# Mutational analysis of a minibinder against a DUF3224 domain-containing protein

The target was a DUF3224 domain-containing protein from a Verrucomicrobiota bacterium.

Target sequence: MCMKTNYWFNRNRLLAPLRRSFCTFAIAGVSLSLPNAQAGKAEPASGGFNPCFHYAGLPRQAGENLIIRFNVTVTTTGTFTGSAIGTELDIVHLDGSITLHGTAFFTGSVGGRSGTLLLTYTGKGSAVTGHENLHFVGRQGTDGLAGLHTEGTIEGDLVPAVGECDVSGAGTYNGHILLTP

Starting binder sequence: MPLKVMMKLTKEEIKKLAKKALEKGLDLYVSEEKGYVSVKIGNLVFVLILEGYPKPDIVITPDGEVLNAKPAAKFSDEVAVKMFEASLKTLD

Predicted complex (target, then binder):
Amino acid sequence: MCMKTNYWFNRNRLLAPLRRSFCTFAIAGVSLSLPNAQAGKAEPASGGFNPCFHYAGLPRQAGENLIIRFNVTVTTTGTFTGSAIGTELDIVHLDGSITLHGTAFFTGSVGGRSGTLLLTYTGKGSAVTGHENLHFVGRQGTDGLAGLHTEGTIEGDLVPAVGECDVSGAGTYNGHILLTP
Amino acid sequence: MPLKVMMKLTKEEIKKLAKKALEKGLDLYVSEEKGYVSVKIGNLVFVLILEGYPKPDIVITPDGEVLNAKPAAKFSDEVAVKMFEASLKTLD
Repeated sequence: MCMKTNYWFNRNRLLAPLRRSFCTFAIAGVSLSLPNAQAGKAEPASGGFNPCFHYAGLPRQAGENLIIRFNVTVTTTGTFTGSAIGTELDIVHLDGSITLHGTAFFTGSVGGRSGTLLLTYTGKGSAVTGHENLHFVGRQGTDGLAGLHTEGTIEGDLVPAVGECDVSGAGTYNGHILLTP
Repeated sequence: MPLKVMMKLTKEEIKKLAKKALEKGLDLYVSEEKGYVSVKIGNLVFVLILEGYPKPDIVITPDGEVLNAKPAAKFSDEVAVKMFEASLKTLD
């Protein structure tokens, strides 16, 4: 009767396997400049974000690409303080590069004004590095966010999954908000 | 939970691909019991399954994670191998 074993094979065991990086992004402590902005003048926006992804169905092959749909929830800090819920579509290419787009419904405060805001975004990344860069726009605000428009960029990394998330991330955003009458 | 890419291969093919991963400085997990080798390349987990073995229900990664086999990417074996090799080429 044959005995079978399971084992780890490490070619560089003596080099200490401390190759995991934990990226904790400090919230950029930007001074909240509150000049008397005129209608049409953009104000800076920045902060941190922590997305939580759940697979929305099975990943599937389309040609040599992998298509993944996610349900996403996001917690934000800084200029945007609150949470968002949405969906994302990722296309993973053979070399692990990613192109993606998504839509999220934000609830919370933006620059001290409360309400909801519709966010849409596109981006690029890599499943190999875990790094992603996104561009977002926001519109269709309600309550204190009525007439608010925003655009900016997000830079983030995939991190070890937290809680019940299938995939977790952490990053920062930088952009502008514009309040129109 | 990392994305899992599974492929069924001959023993010789597994040895060849595993050697390429080792040359890039990656670790392996080998399950003789379940007939697979797992390799983590960034946030992708490749599972090289020996012909004659079923797809495993649970995958152990080289860094010690225990993954449910679901959900897994559904690739043809040919495309899965291409993805493994392309992903290795992105490493320095």

All structures and effects described here were predicted computationally, and none was measured in an experiment.

## The binder loop facing target Y55 to L66

The first mutant, P71G, was predicted to bind far better than the starting sequence. The loop proline had rested against target Y55, whereas glycine only grazed Y55 and P59. Nearby, however, binder K74 gained backbone hydrogen bonds with target P59 and Q61, and binder K70 formed a salt bridge with target D166. Removing the rigid proline probably let the loop align with the target backbone. This mutant became the parent sequence.

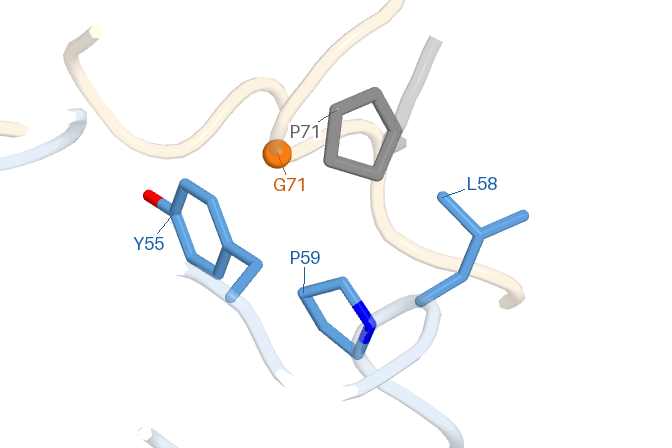
P71G beside target Y55, L58 and P59, with the old side chain in gray, the new in orange and target residues in blue. The close-ups each come from a single predicted structure, whose polar contacts are dashed; the text goes by what most predictions agree on, which may be fewer bonds.

K70N, in the same loop, was expected to reduce affinity sharply. The shorter, neutral asparagine lost the salt bridge to target D166 and found no lasting partner. The backbone bonds of binder K74 also disappeared, suggesting that the lysine had helped to position the loop. The parent sequence was retained.

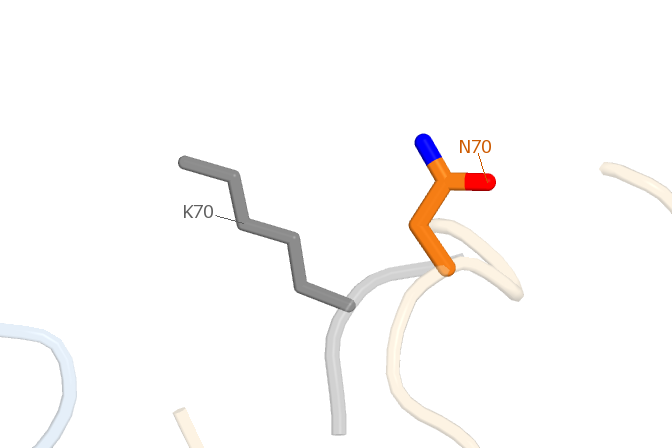
K70N, with the old binder superimposed on the new pose and no target residue near enough to draw.

The A73R mutant was predicted to bind far worse and was discarded. Alanine had lain against target L66, where a long, charged side chain may not fit. The mutant could not be placed reliably on the target, so this explanation remained tentative.

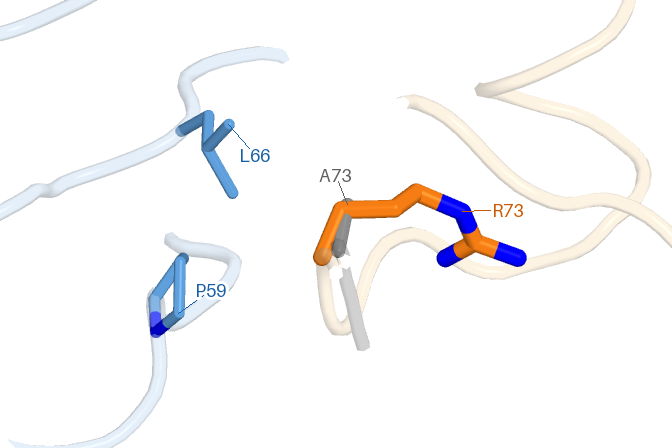
A73R with target P59 and L66.

## The binder turn at target A127 and the strand at target F9

A large loss of affinity was predicted for G42F, which was also dropped. The loop glycine had only brushed target A127 and V128, and the mutant gave no dependable model of the complex. The turn may need glycine's backbone flexibility, or may lack room for an aromatic ring.

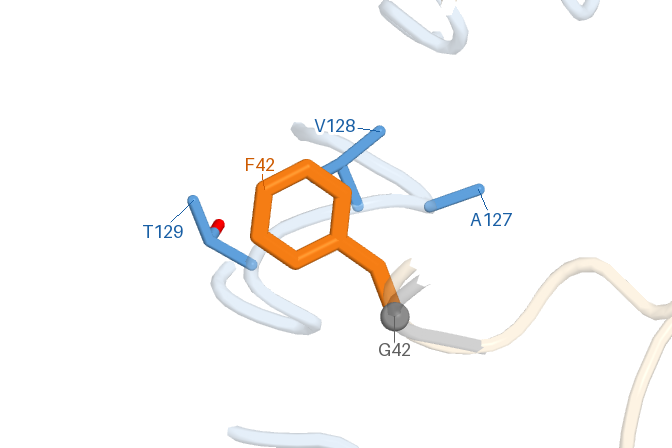
G42F superimposed on the parent pose, with target A127, V128 and T129.

The adjacent mutation, N43E, was expected to reduce affinity and was not kept. Glutamate preserved the backbone pairing with target A127 and packed against A127 and L158, but the side-chain hydrogen bond to the A127 backbone was lost. This plausibly reflected the ability of an amide, unlike a carboxylate, to donate a hydrogen bond.

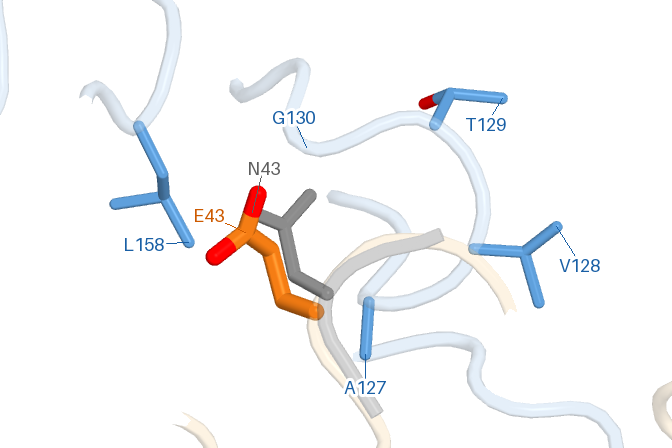
N43E with target A127 to G130 and L158.

L28D, in the binder's second strand, was predicted to bind far worse than the parent sequence, which remained unchanged. Leucine had both packed against target F9 and paired with its backbone. No trustworthy arrangement emerged for the mutant, but placing a charge in this hydrophobic contact was a likely cause.

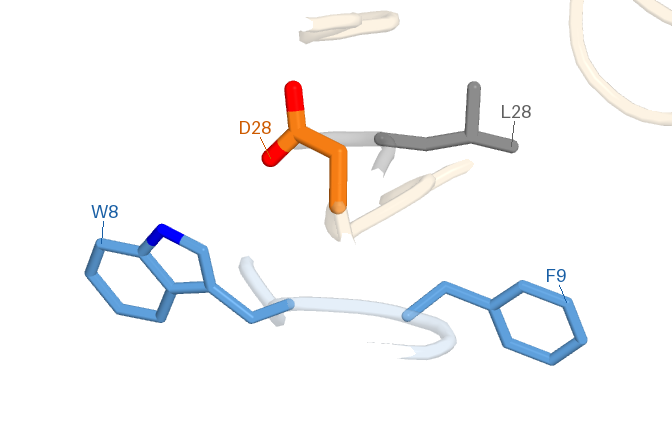
L28D superimposed on the parent pose, with target W8 and F9.

## The binder loop along target P59 to Q61

K74E was expected to enhance affinity and joined P71G in the parent sequence. Lysine and glutamate made the same backbone hydrogen bonds with target P59 and Q61, so the contacts did not explain the gain. A negative charge near target R60 may have helped in this background.

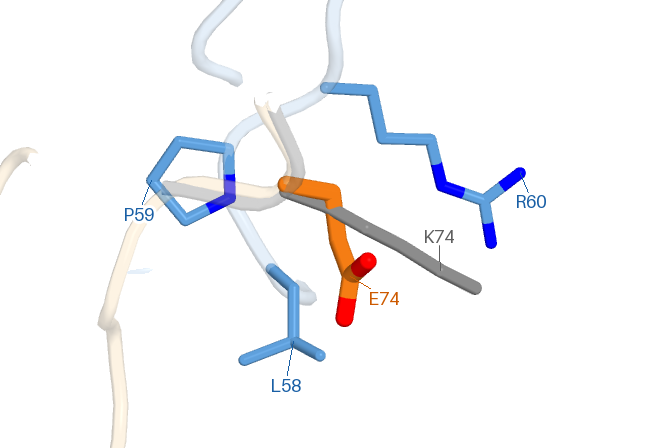
K74E with target L58, P59 and R60.

The F75I mutant was predicted to bind far better and became the parent sequence. Phenylalanine had contacted target Q61, N65 and L66, of which isoleucine retained Q61 and L66. Binder A73 now reached target P59, binder E74 packed against target R60, and the more distant binder Y29 gained a hydrogen bond to target N6. The smaller side chain apparently allowed the loop to settle more closely.

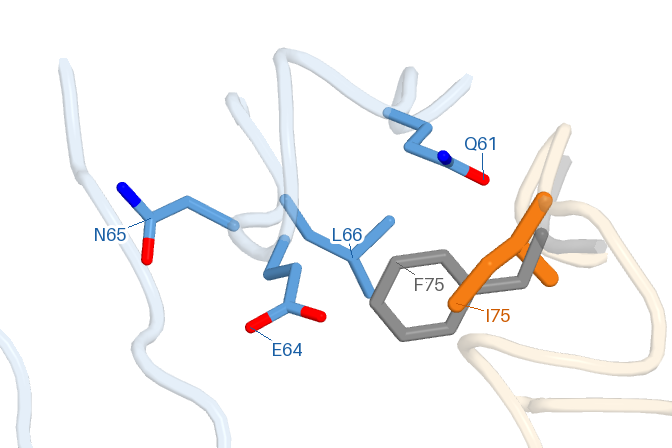
F75I with target Q61, E64, N65 and L66.

## The target's N-terminal segment and the binder's second helix

E32V, just beyond the binder's second strand, left predicted affinity essentially unchanged and was not adopted. Glutamate had packed against target K4, T5 and Y7, whereas valine kept only packing and backbone pairing with T5. Binder Y53 also lost its hydrogen bond to target K4. The missing contacts therefore seemed to contribute little.

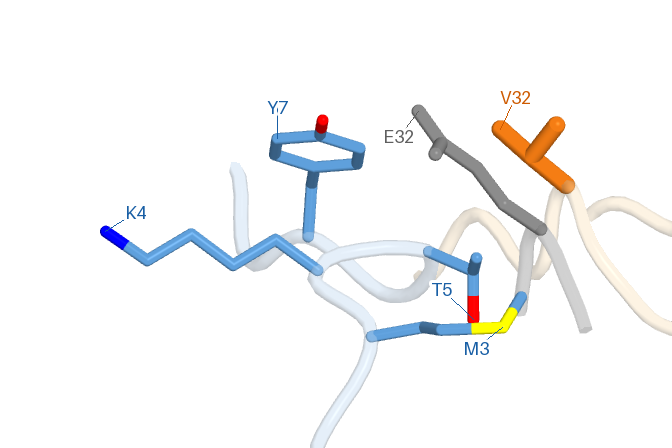
E32V with target M3, K4, T5 and Y7.

In the second helix, V79Y was expected to reduce affinity greatly and was rejected. Valine had touched target Q61 and E64. Tyrosine additionally reached N65 and L94 and hydrogen-bonded to the backbone of E64 and L66, and the salt bridge from binder K70 to target D166, by then absent from the parent sequence, returned. However, binder L3 and A73 lost their packing on target V92 and P59, respectively, and binder Y29 lost its hydrogen bond to target N6. The bulky ring may have gained local contacts at the expense of the overall fit.

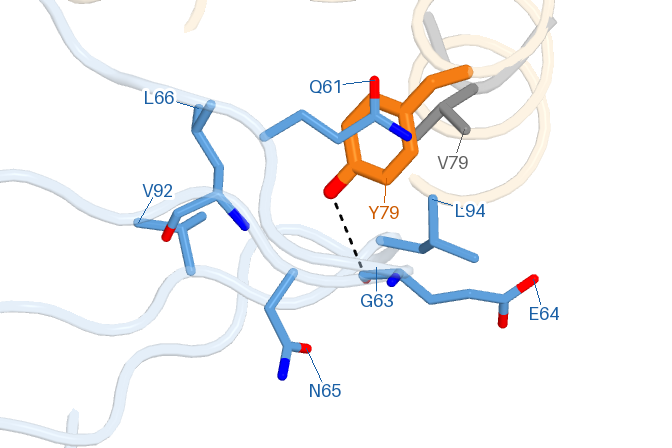
V79Y with target Q61, G63 to L66, V92 and L94.

The second-strand mutant Y29E was predicted to bind about as well as the parent sequence, which was retained. Tyrosine had contacted target N6 and W8, while glutamate had no persistent partner. Binder L28 and V30 also lost their backbone pairing with the target, although binder M1 gained contact with target Y55. The contacts did not explain why these losses were tolerated.

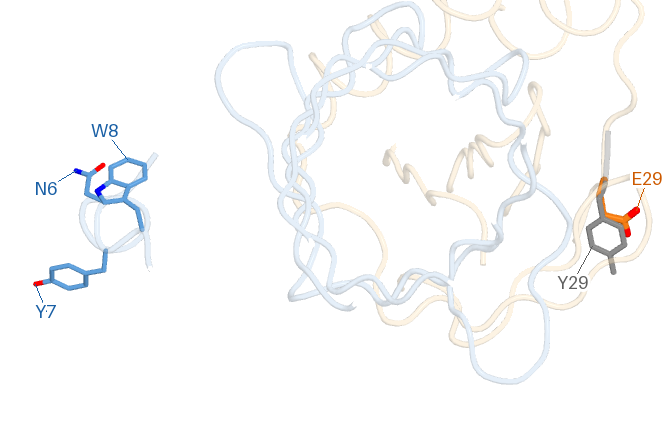
Y29E with target N6, Y7 and W8.

No appreciable change in affinity was predicted for E32Q, and it was set aside. Glutamine exchanged the glutamate's contacts along target K4 to Y7 for packing on M3, and the bond between binder Y53 and target K4 was again lost. This edge of the interface appeared to accept different arrangements.

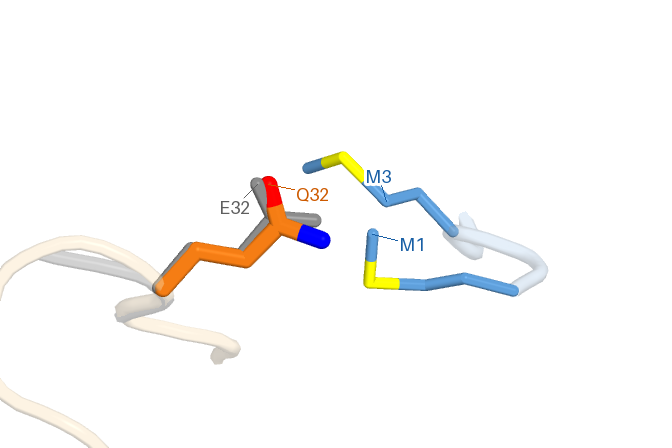
E32Q with target M1 and M3, the old binder superimposed on the new pose.

The charge reversal E32K was likewise expected to leave affinity about the same and was not carried forward. Lysine kept only the backbone pairing with target T5, and binder Y53 once more released target K4. Charge at position 32 thus seemed unimportant.

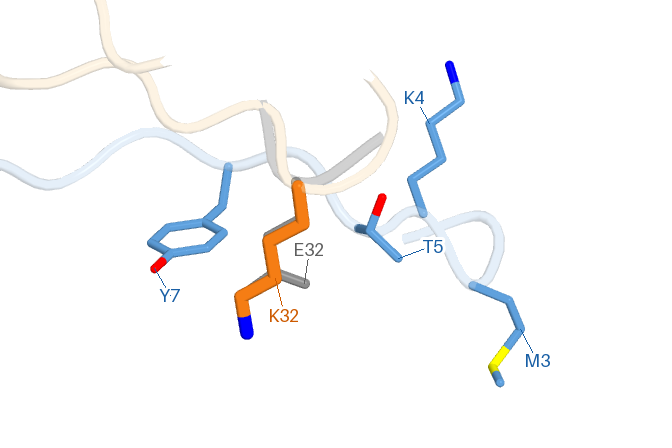
E32K with target M3, K4, T5 and Y7.

## Binder side chains at target L66, Y7 and R60

The I75A mutant was predicted to bind much like the parent sequence, so isoleucine stayed. Alanine made only marginal contact with target Q61 and L66, where isoleucine had packed, and binder Y29 lost its hydrogen bond to target N6. The earlier benefit of F75I therefore probably owed more to removing phenylalanine than to isoleucine's own packing.

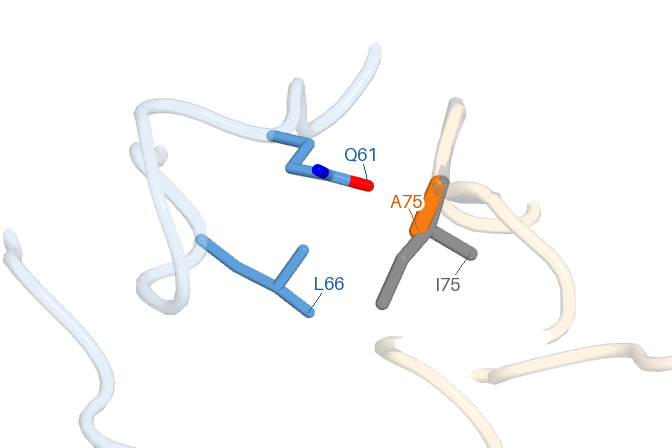
I75A with target Q61 and L66.

V30I had no clear effect on predicted affinity and was not retained. Both β-branched residues paired with the backbone of target Y7 and packed against it, so the added methylene apparently offered this strand nothing. Elsewhere, binder L3 lost contact with target V92.

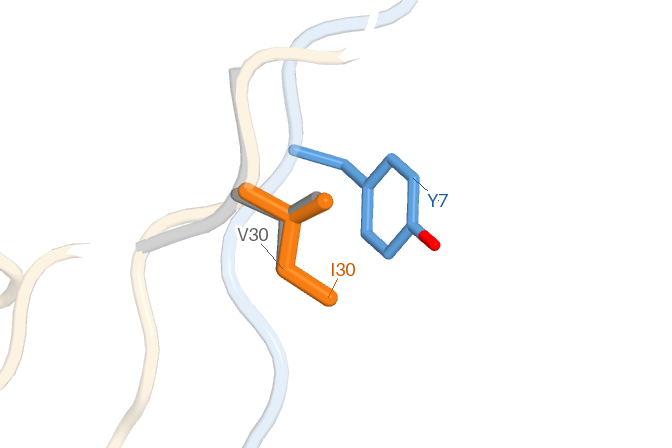
V30I with target Y7.

The reversion E74K was expected to bind about as well as the parent sequence, which kept its glutamate. Lysine lost contact with target L58 but maintained packing on R60 and the backbone bonds with P59 and Q61. The advantage of glutamate was thus no longer evident once F75I was present, arguing against an essential charge interaction.

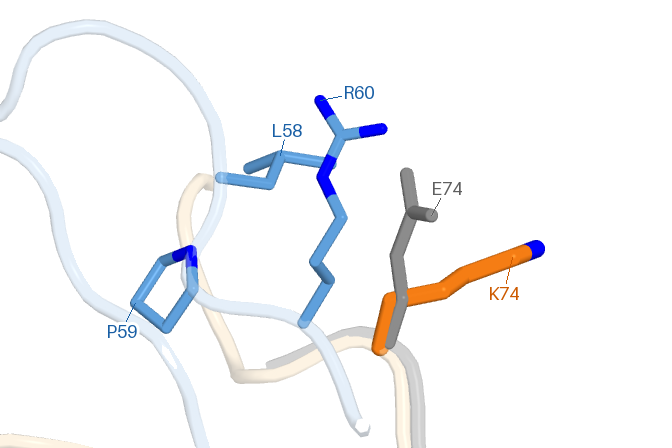
E74K with target L58, P59 and R60.

## The interface as a whole

The best design was P71G/K74E/F75I, which was predicted to bind far better than the starting sequence and gave a confidently modelled interface.

Final binder sequence: MPLKVMMKLTKEEIKKLAKKALEKGLDLYVSEEKGYVSVKIGNLVFVLILEGYPKPDIVITPDGEVLNAKGAAEISDEVAVKMFEASLKTLD

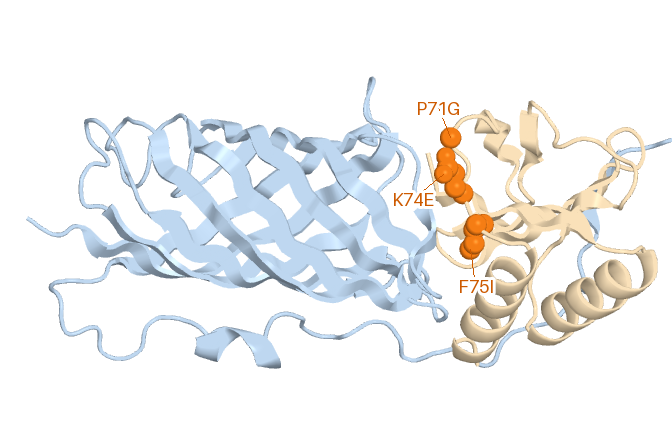
The final complex, with the target in pale blue, the binder in pale orange and the side chains of P71G/K74E/F75I as orange spheres.

Overall, the predictions favored a binder loop able to pair its backbone with target P59 and Q61. This meant glycine rather than proline at binder position 71, lysine rather than asparagine at 70, a small residue at 73, and isoleucine or alanine rather than phenylalanine at 75. Either charge was ultimately accepted at 74.

Elsewhere on the binder, they favored hydrophobic L28 against target F9, glycine at 42, a hydrogen-bond donor at 43 facing target A127, and compact V79 beside target Q61 and E64. Binder positions 29, 30 and 32 tolerated the mutations tried. The changes to avoid, according to the models, were bulky side chains at 42, 73 and 79 and acidic ones at 28 and 43.